# Reading a nanobody interface on flagellar protein FliS

A tryptophan, the only one in the target sequence, lay on a helical face of the bacterial flagellar protein FliS. Its broad ring offered both a nonpolar surface and a hydrogen-bond donor, with hydrophobic and charged neighbours around it.

Target sequence: MVLLFEGAVRFLERARLALESRDTAAFHHNLNRADAILDELLATLDLSQGEIASRLQGIYVFCKRQLADARLARDSAAVARVARWLRELGEAFDAASRTLRSETGAHAPGGAVRA

Starting nanobody (VHH): QVQLQESGGGLVQAGGSLRLSCAASGSTDSIDVMGWYRQAPGKEREFVAGIFYDPPMLYADSVKGRFTISRDNAKNTVYLQMNSLKPEDTAVYYCAVALSILAVLSGYSARRIDYWGQGTQVTVSS

Co-folded model of the target and the binder:
């Protein structure tokens, strides 16, 4: 989970750099990679886990819409906002995962972890 | 620093409408979430409505279908259109700002709010 957020942020940062250098192919490529990570996050989401899962679904769907609009408008600020949001989520999940492992002593991190 | 200024409160008869406004000024570039909370006499402050950038929005069950939140990002202003007002809507209404998407994830927990307005009184008479 945390590695997916970090990967998406890295691709979005590369997409912004591609806009600055006017590298259209790199811009679309990096947006495609970030969008694929959002699809993976959505595909692994377990909505039976309650309201937090529904809130995450809404955030991921909104992020995908923002990136679709940013692609058409070449909107670097919109890409930066999505990167910031995904970084914040990644940091929150990383912190919650460390707390859960410390409390349970579990080495298998497959359970659902929520902020 | 973000400063918040509410307006639009007042006295209205049951069944009436009011529109609250809250203008944010100062360091507004990172405002992810704007929203409204309220506190009735003798009660704890409770969530009313929140908006993440534009949209999505979230409403407390008690106001769904009657209240509409909206946001003008160019003016850094959030609005609350309150229709079909009831005496139980009487409260001080507070504008709220969060700088983090975690406010959305928490279901707009008050602990995730970074800045609060001074509040505006709404009184609904029977």
């Amino acid at each position: 989970m945390v590695l997916l957020f970090e990967g998406a942020v890295r691709f979005l940062e590369r997409a912004r750099l591609a806009l600055e250098s006017r590298d259209t192919a790199a811009f679309h490529h990096n947006l495609n990679r970030a969008d694929a990570i959002l699809d993976e996050l959505l595909a692994t989401l377990d909505l039976s886990q309650g309201e937090i899962a529904s809130r995450l679904q809404g955030i991921y769907v909104f992020c995908k819409r923002q990136l679709a609009d940013a692609r058409l408008a070449r909107d670097s600020a919109a890409v930066a906002r999505v990167a910031r949001w995904l970084r914040e989520l990644g940091e929150a999940f990383d912190a919650a995962s460390r707390t859960l492992r410390s409390e349970t002593g579990a080495h298998a991190p497959g359970g659902a972890v929520r902020a | 620093q973000v400063q918040l200024q509410e307006s639009g409160g007042g006295l209205v008869q049951a069944g009436g409408s009011l529109r609250l406004s809250c203008a944010a000024s100062g360091s507004t570039d990172s405002i992810d979430v704007m929203g409204w909370y309220r506190q009735a006499p003798g009660k704890e402050r409770e969530f009313v409505a929140g908006i993440f950038y534009d949209p999505p929005m979230l409403y407390a069950d008690s106001v769904k279908g009657r209240f509409t939140i909206s946001r003008d990002n160019a003016k850094n202003t959030v609005y609350l259109q309150m229709n079909s007002l009831k005496p139980e809507d009487t409260a001080v209404y507070y504008c709220a700002v969060a700088l983090s998407i975690l406010a959305v994830l928490s279901g707009y927990s008050a602990r995730r709010i970074d800045y609060w307005g001074q509040g505006t009184q709404v009184t609904v008479s029977s």

All structures and binding outcomes here were computed, and none was measured. Residues are numbered sequentially along each chain, without an antibody numbering scheme.

The tryptophan was target W85. The binder's CDR1 loop met it and R84, CDR2 covered target F62, and CDR3 ran across target L56, I59, L89 and A92, with hydrogen bonds to R55 and E88. Each mutant was made from the running best, initially this starting design, and compared with it.

## F52Y+P55F

In the binder's CDR2, F52 rested against target F62 and W85, while P55 only grazed F62. The mutant was predicted to bind worse.

F55 gained packing on target F62, but Y52 no longer reached W85, and the binder's P56 and I101 lost contacts too. The added bulk may have shifted the loop, though neither replacement was tested alone. Both were dropped.

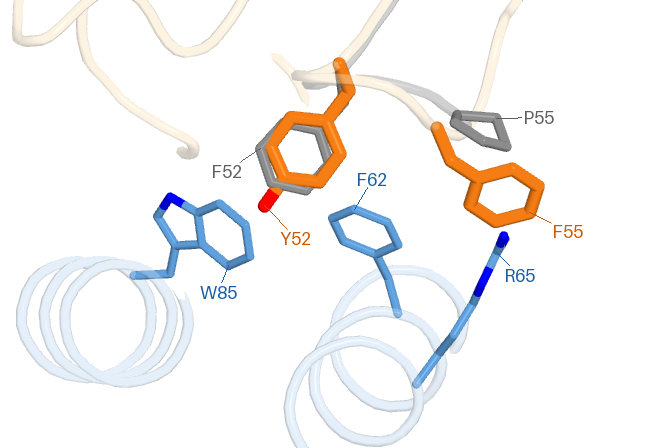
F52Y+P55F near target F62, R65 and W85, with old side chains in gray, new ones in orange and target residues in blue. In every panel, a dashed line is a polar contact in that particular model; some don't hold up in repeat predictions, and the text doesn't count them.

## I101E

Binder I101, in CDR3, lay against target I59, W85, E88 and L89, and its backbone hydrogen-bonded to E88. Glutamate here was predicted to leave binding about the same.

E101 still touched target I59 and W85, but lost L89 and the hydrogen bond and brought its negative charge near E88. New contacts elsewhere may have compensated, including a salt bridge from binder D54 to target R65 and packing of binder L102 on L89. I101 stayed.

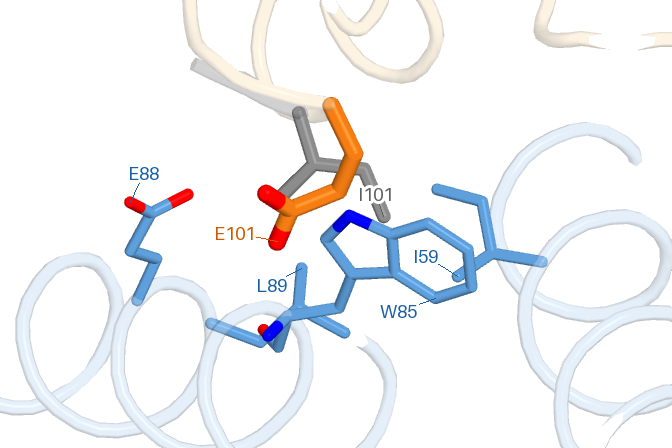
I101E among target I59, W85, E88 and L89.

## Y53D+P56W

Binder Y53 spanned target F62 and R81, and P56 also leaned on F62. Replacing these CDR2 residues was predicted to weaken binding greatly.

W56 spread over target G58, V61 and F62, whereas D53 kept F62 but lost R81. Trading an aromatic ring for a small charged group beside a nonpolar surface could have been costly, as could removing proline's constraint on the loop. Neither was kept.

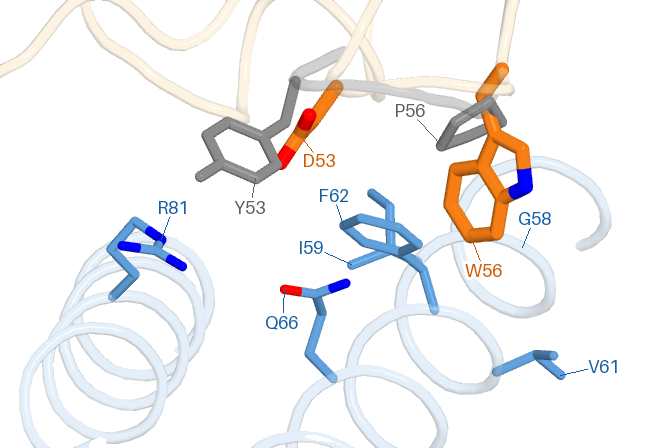
Y53D+P56W with target G58, V61, F62 and R81.

## D32E+L105V

Binder D32, in CDR1, formed a salt bridge with target R84 and a hydrogen bond to W85, close to the like-charged E88. In CDR3, L105 touched target L56 and hydrogen-bonded to R55 through its backbone. The pair was expected neither to help nor to hurt.

E32 reproduced the aspartate's contacts, while V105 kept the backbone bond and exchanged target L56 for I52. Both replacements preserved the original chemistry, which probably explained the tie. The running best was unchanged.

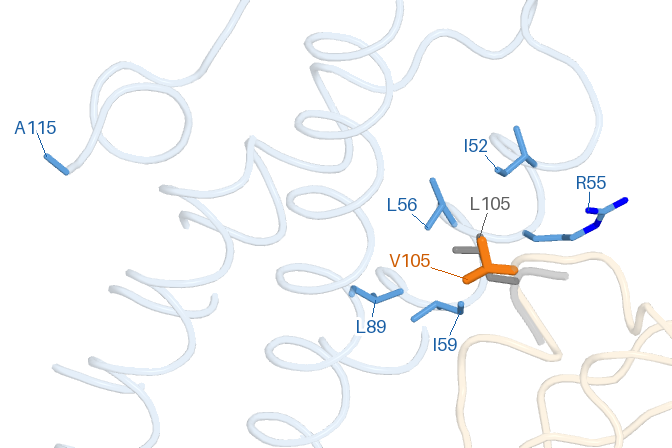
L105V beside target I52, R55 and L56.

## S30D+L105M

Binder S30, in CDR1, just brushed target R84, and L105 contacted R55 and L56. This combination was predicted to impair binding.

D30 made a salt bridge with target R84, M105 reached I52, L56 and L89, and binder P56 moved from target F62 to G58. These mostly attractive contacts did not explain the result, a reminder that an interface can gain contacts without improving. The mutant was set aside.

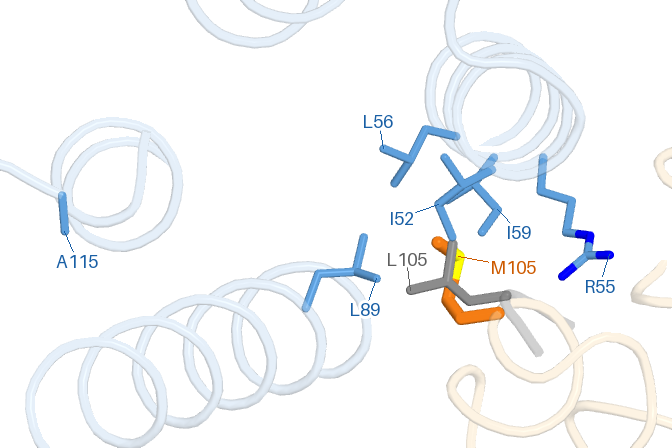
L105M near target I52, L56 and L89.

## I101R+G107Y

Binder I101 occupied the patch formed by target I59, W85, E88 and L89, while G107, further along CDR3, had little contact with R55. The mutant was predicted to bind far worse.

No reliable pose emerged, so its contacts could not be read. A long, charged arginine might have fitted the patch poorly, or tyrosine might have disrupted a loop shape that needed glycine. Both were discarded.

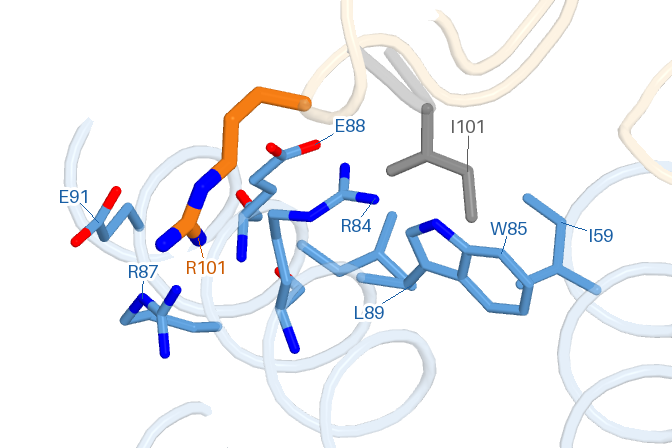
I101R laid onto the earlier design's pose, with target I59, W85, E88 and L89.

## S30R+Y53W

Binder S30 sat at the fringe of target R84, and Y53 lay on F62 and R81. Together, these replacements were predicted to strengthen binding.

R30 lay along target R84 despite their like charges and formed a salt bridge with E88. W53 retained the tyrosine's partners and added W85, plausibly because its larger ring covered more of the aromatic patch. The credit could not be divided, and both entered the running best.

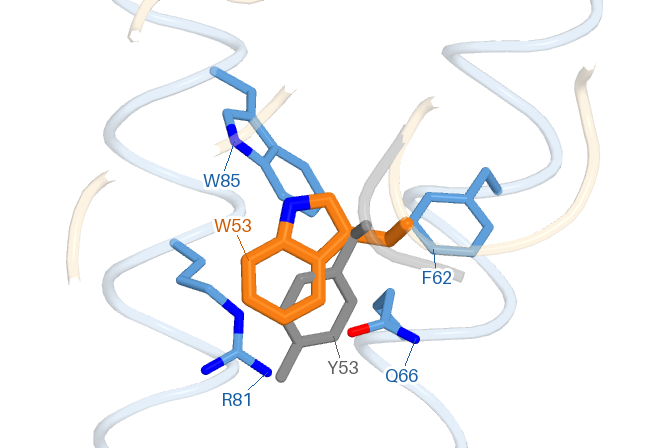
Y53W against target F62, R81 and W85.

## S100H+V104D

In the binder's CDR3, S100 hydrogen-bonded to target E88 and V104 sat against I59. The double replacement was expected to hurt binding severely.

H100 hardly reached target E88. D104 left I59 and engaged R55 through a salt bridge and a backbone hydrogen bond. An exposed ion pair, which competes with water, was probably poor compensation for the lost packing and serine bond. Neither replacement survived.

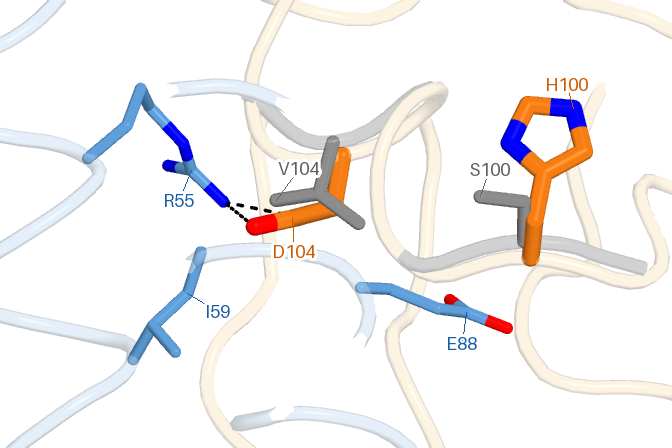
S100H+V104D with target R55, I59 and E88.

## L99R+V104G

Binder L99, in CDR3, made only glancing contact with target E88, while V104 covered I59. A large weakening of binding was predicted.

R99 merely skimmed target R84 and E88. G104 lost I59, as did binder I101, although L105 gained packing on target R55. Both mutants lacking V104 had left I59 less covered, suggesting that this contact mattered, though each carried a second replacement. The running best stood.

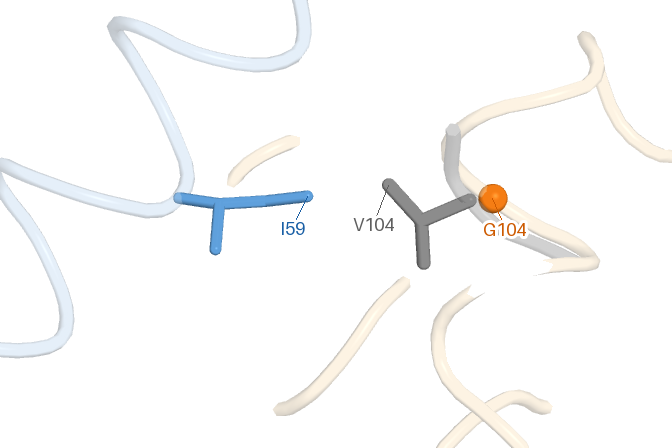
V104G beside target I59.

## I101S+G107D

Binder I101 again supplied packing on target I59, W85, E88 and L89, with G107 at the edge of R55. This mutant was predicted to bind much worse.

S101 hydrogen-bonded to target E88 but lost all the packing. Salt bridges formed from binder D107 to target R55 and from binder D54 to target R65, while L105 lost its backbone bond. Unlike the tolerated glutamate, serine may have been too short to cover I59 and W85, although losing G107 could also have contributed. The pair was dropped.

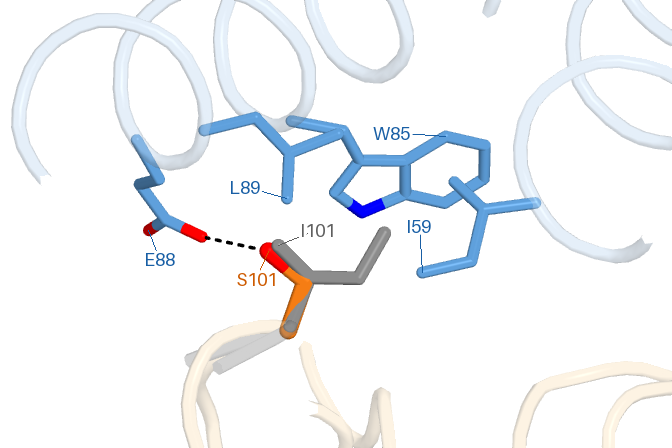
I101S with target I59, W85, E88 and L89.

## D54L+L102R

Binder D54, in CDR2, scarcely touched target F62, and L102, in CDR3, rested on A92. The replacements were predicted to weaken binding.

L54 settled on target F62 and R102 still touched A92, but binder I101 lost L89. Arginine gained no salt bridge and may have disturbed the neighbouring nonpolar fit, although L54 could equally have been responsible. Neither was carried forward.

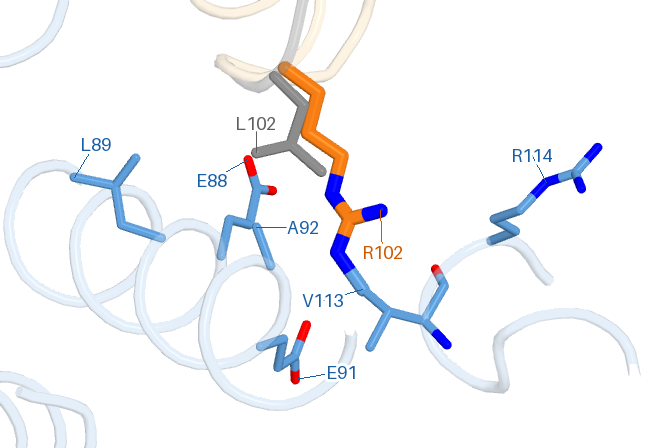
L102R near target E88, L89 and A92.

## D54G+L58E

Binder D54 was marginal to target F62, and L58, also in CDR2, had no consistent partner. This pair was predicted to improve binding.

E58 formed a salt bridge with target R55, while G54 remained peripheral. Binder P56 gained target G58, and binder L105 gained R55 and I59. The new ion pair came from a previously idle position, so it sacrificed no packing there, and glycine may have eased the turn. Both joined the running best, their separate effects unknown.

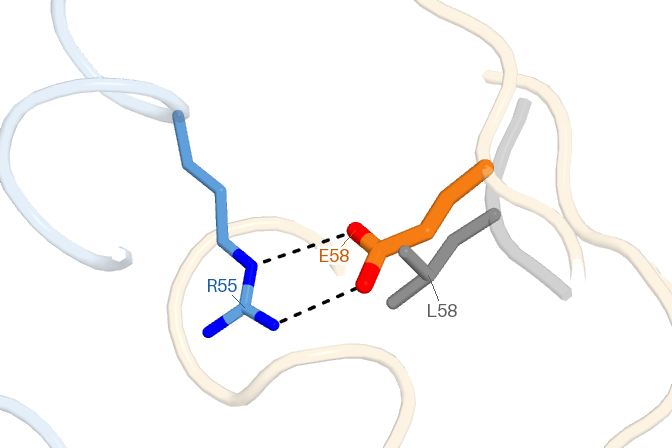
L58E beside target R55.

## R30H+P56G

In the running best, binder R30 lay along target R84, its bridge to E88 no longer evident, and P56 sat on target G58. The mutant was expected to hurt binding.

H30 still touched target R84, but G56 had no stable contact, and binder L105 lost its hold on target R55. Another glycine so near G54 may have left CDR2 too flexible, though histidine's part was unresolved. R30 and P56 remained.

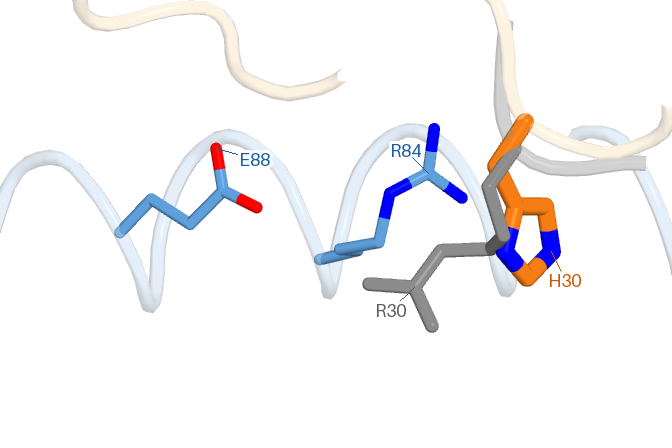
R30H with target R84 and E88.

## I101V

Binder I101 still contacted target I59, W85, E88 and L89. Shortening it by one carbon was predicted to strengthen binding.

V101 kept target I59, W85 and L89 and the backbone bond to E88, giving up only the packing on E88. Binder L102 gained L89, while L105 lost R55 and I59. Valine probably let CDR3 settle differently while remaining large enough to cover the patch. This gain belonged to a single replacement, which entered the running best.

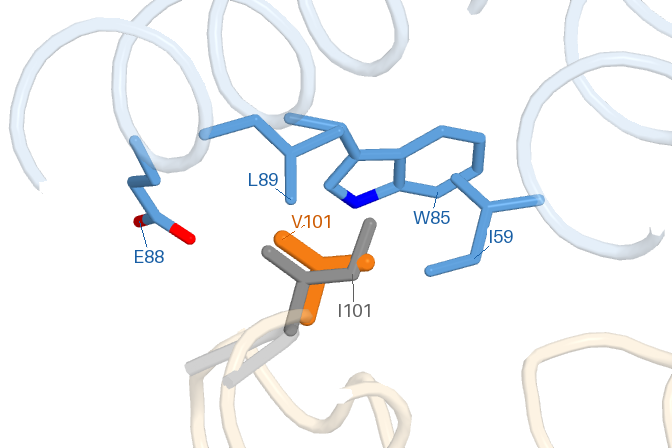
I101V among target I59, W85, E88 and L89.

## R30M+G54Y

Binder R30 ran alongside target R84, and G54 hardly met F62. The resulting design was predicted to bind worse.

M30 kept target R84, and Y54 touched F62 and R65, hydrogen-bonding to the latter. However, binder P55 lost target F62 and P56 lost G58. Like leucine earlier, a bulky residue at 54 may have suited the turn poorly, but neither was tested alone. The pair was not kept.

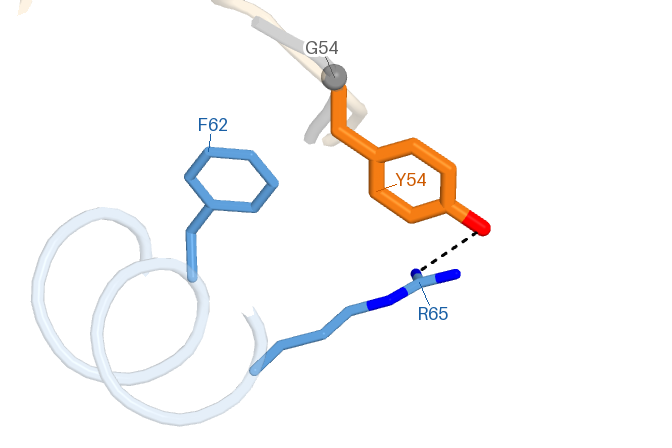
G54Y against target F62 and R65.

## L105D

Binder L105 now nestled against target I52 and L56. Aspartate was predicted to impair binding.

D105 lost both partners and touched target L89 instead, without a salt bridge. Placing a carboxylate among nonpolar side chains likely cost hydration with little in return. L105 was retained.

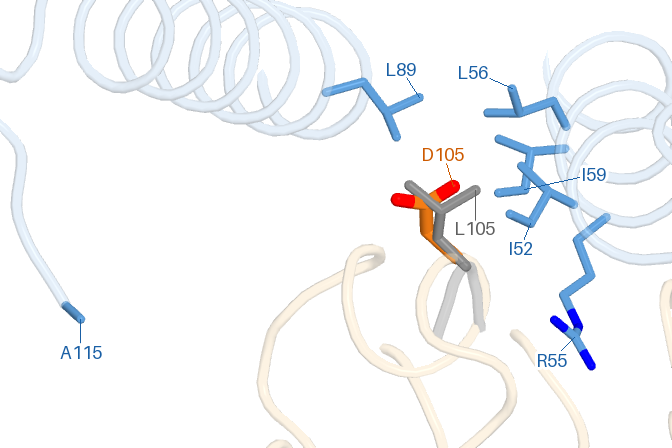
L105D near target I52, L56 and L89.

## The final design

The overall best carried S30R+Y53W+D54G+L58E+I101V. It was predicted to bind far better than the start, with a confidently modelled interface.

Final sequence: QVQLQESGGGLVQAGGSLRLSCAASGSTDRIDVMGWYRQAPGKEREFVAGIFWGPPMEYADSVKGRFTISRDNAKNTVYLQMNSLKPEDTAVYYCAVALSVLAVLSGYSARRIDYWGQGTQVTVSS

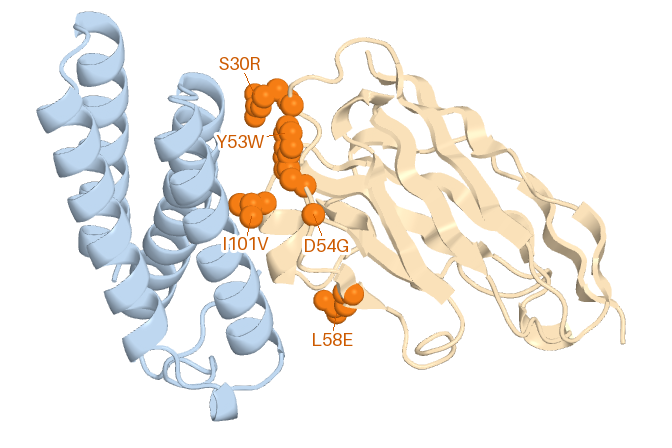
The final complex, with FliS in pale blue, the binder in pale orange and side chains that differ from the start as orange spheres.

## What FliS wants from a binder

The predictions favored nonpolar cover for the target's hydrophobic face. Binder F52 and W53 supplied rings against target F62 and W85, with P55 and P56 alongside. In CDR3, valine was the preferred residue tried at 101, facing target I59, W85 and L89. Binder L102 covered target L89 and A92, V104 covered I59, and L105 covered I52 and L56.

Polar groups were favored around that core: an acid at binder 32 for target R84 and W85, serine at 100 for E88, and glutamate at 58 for R55. Arginine at 30 and glycine at 54 also belonged to improved designs, though only in pairs.

The predictions argued against aspartate at binder 105 and, less directly, against arginine or serine at 101, removing the valine at 104 or proline at 56, and adding bulk at 54. Above all, they disfavored giving up hydrophobic packing to gain a salt bridge.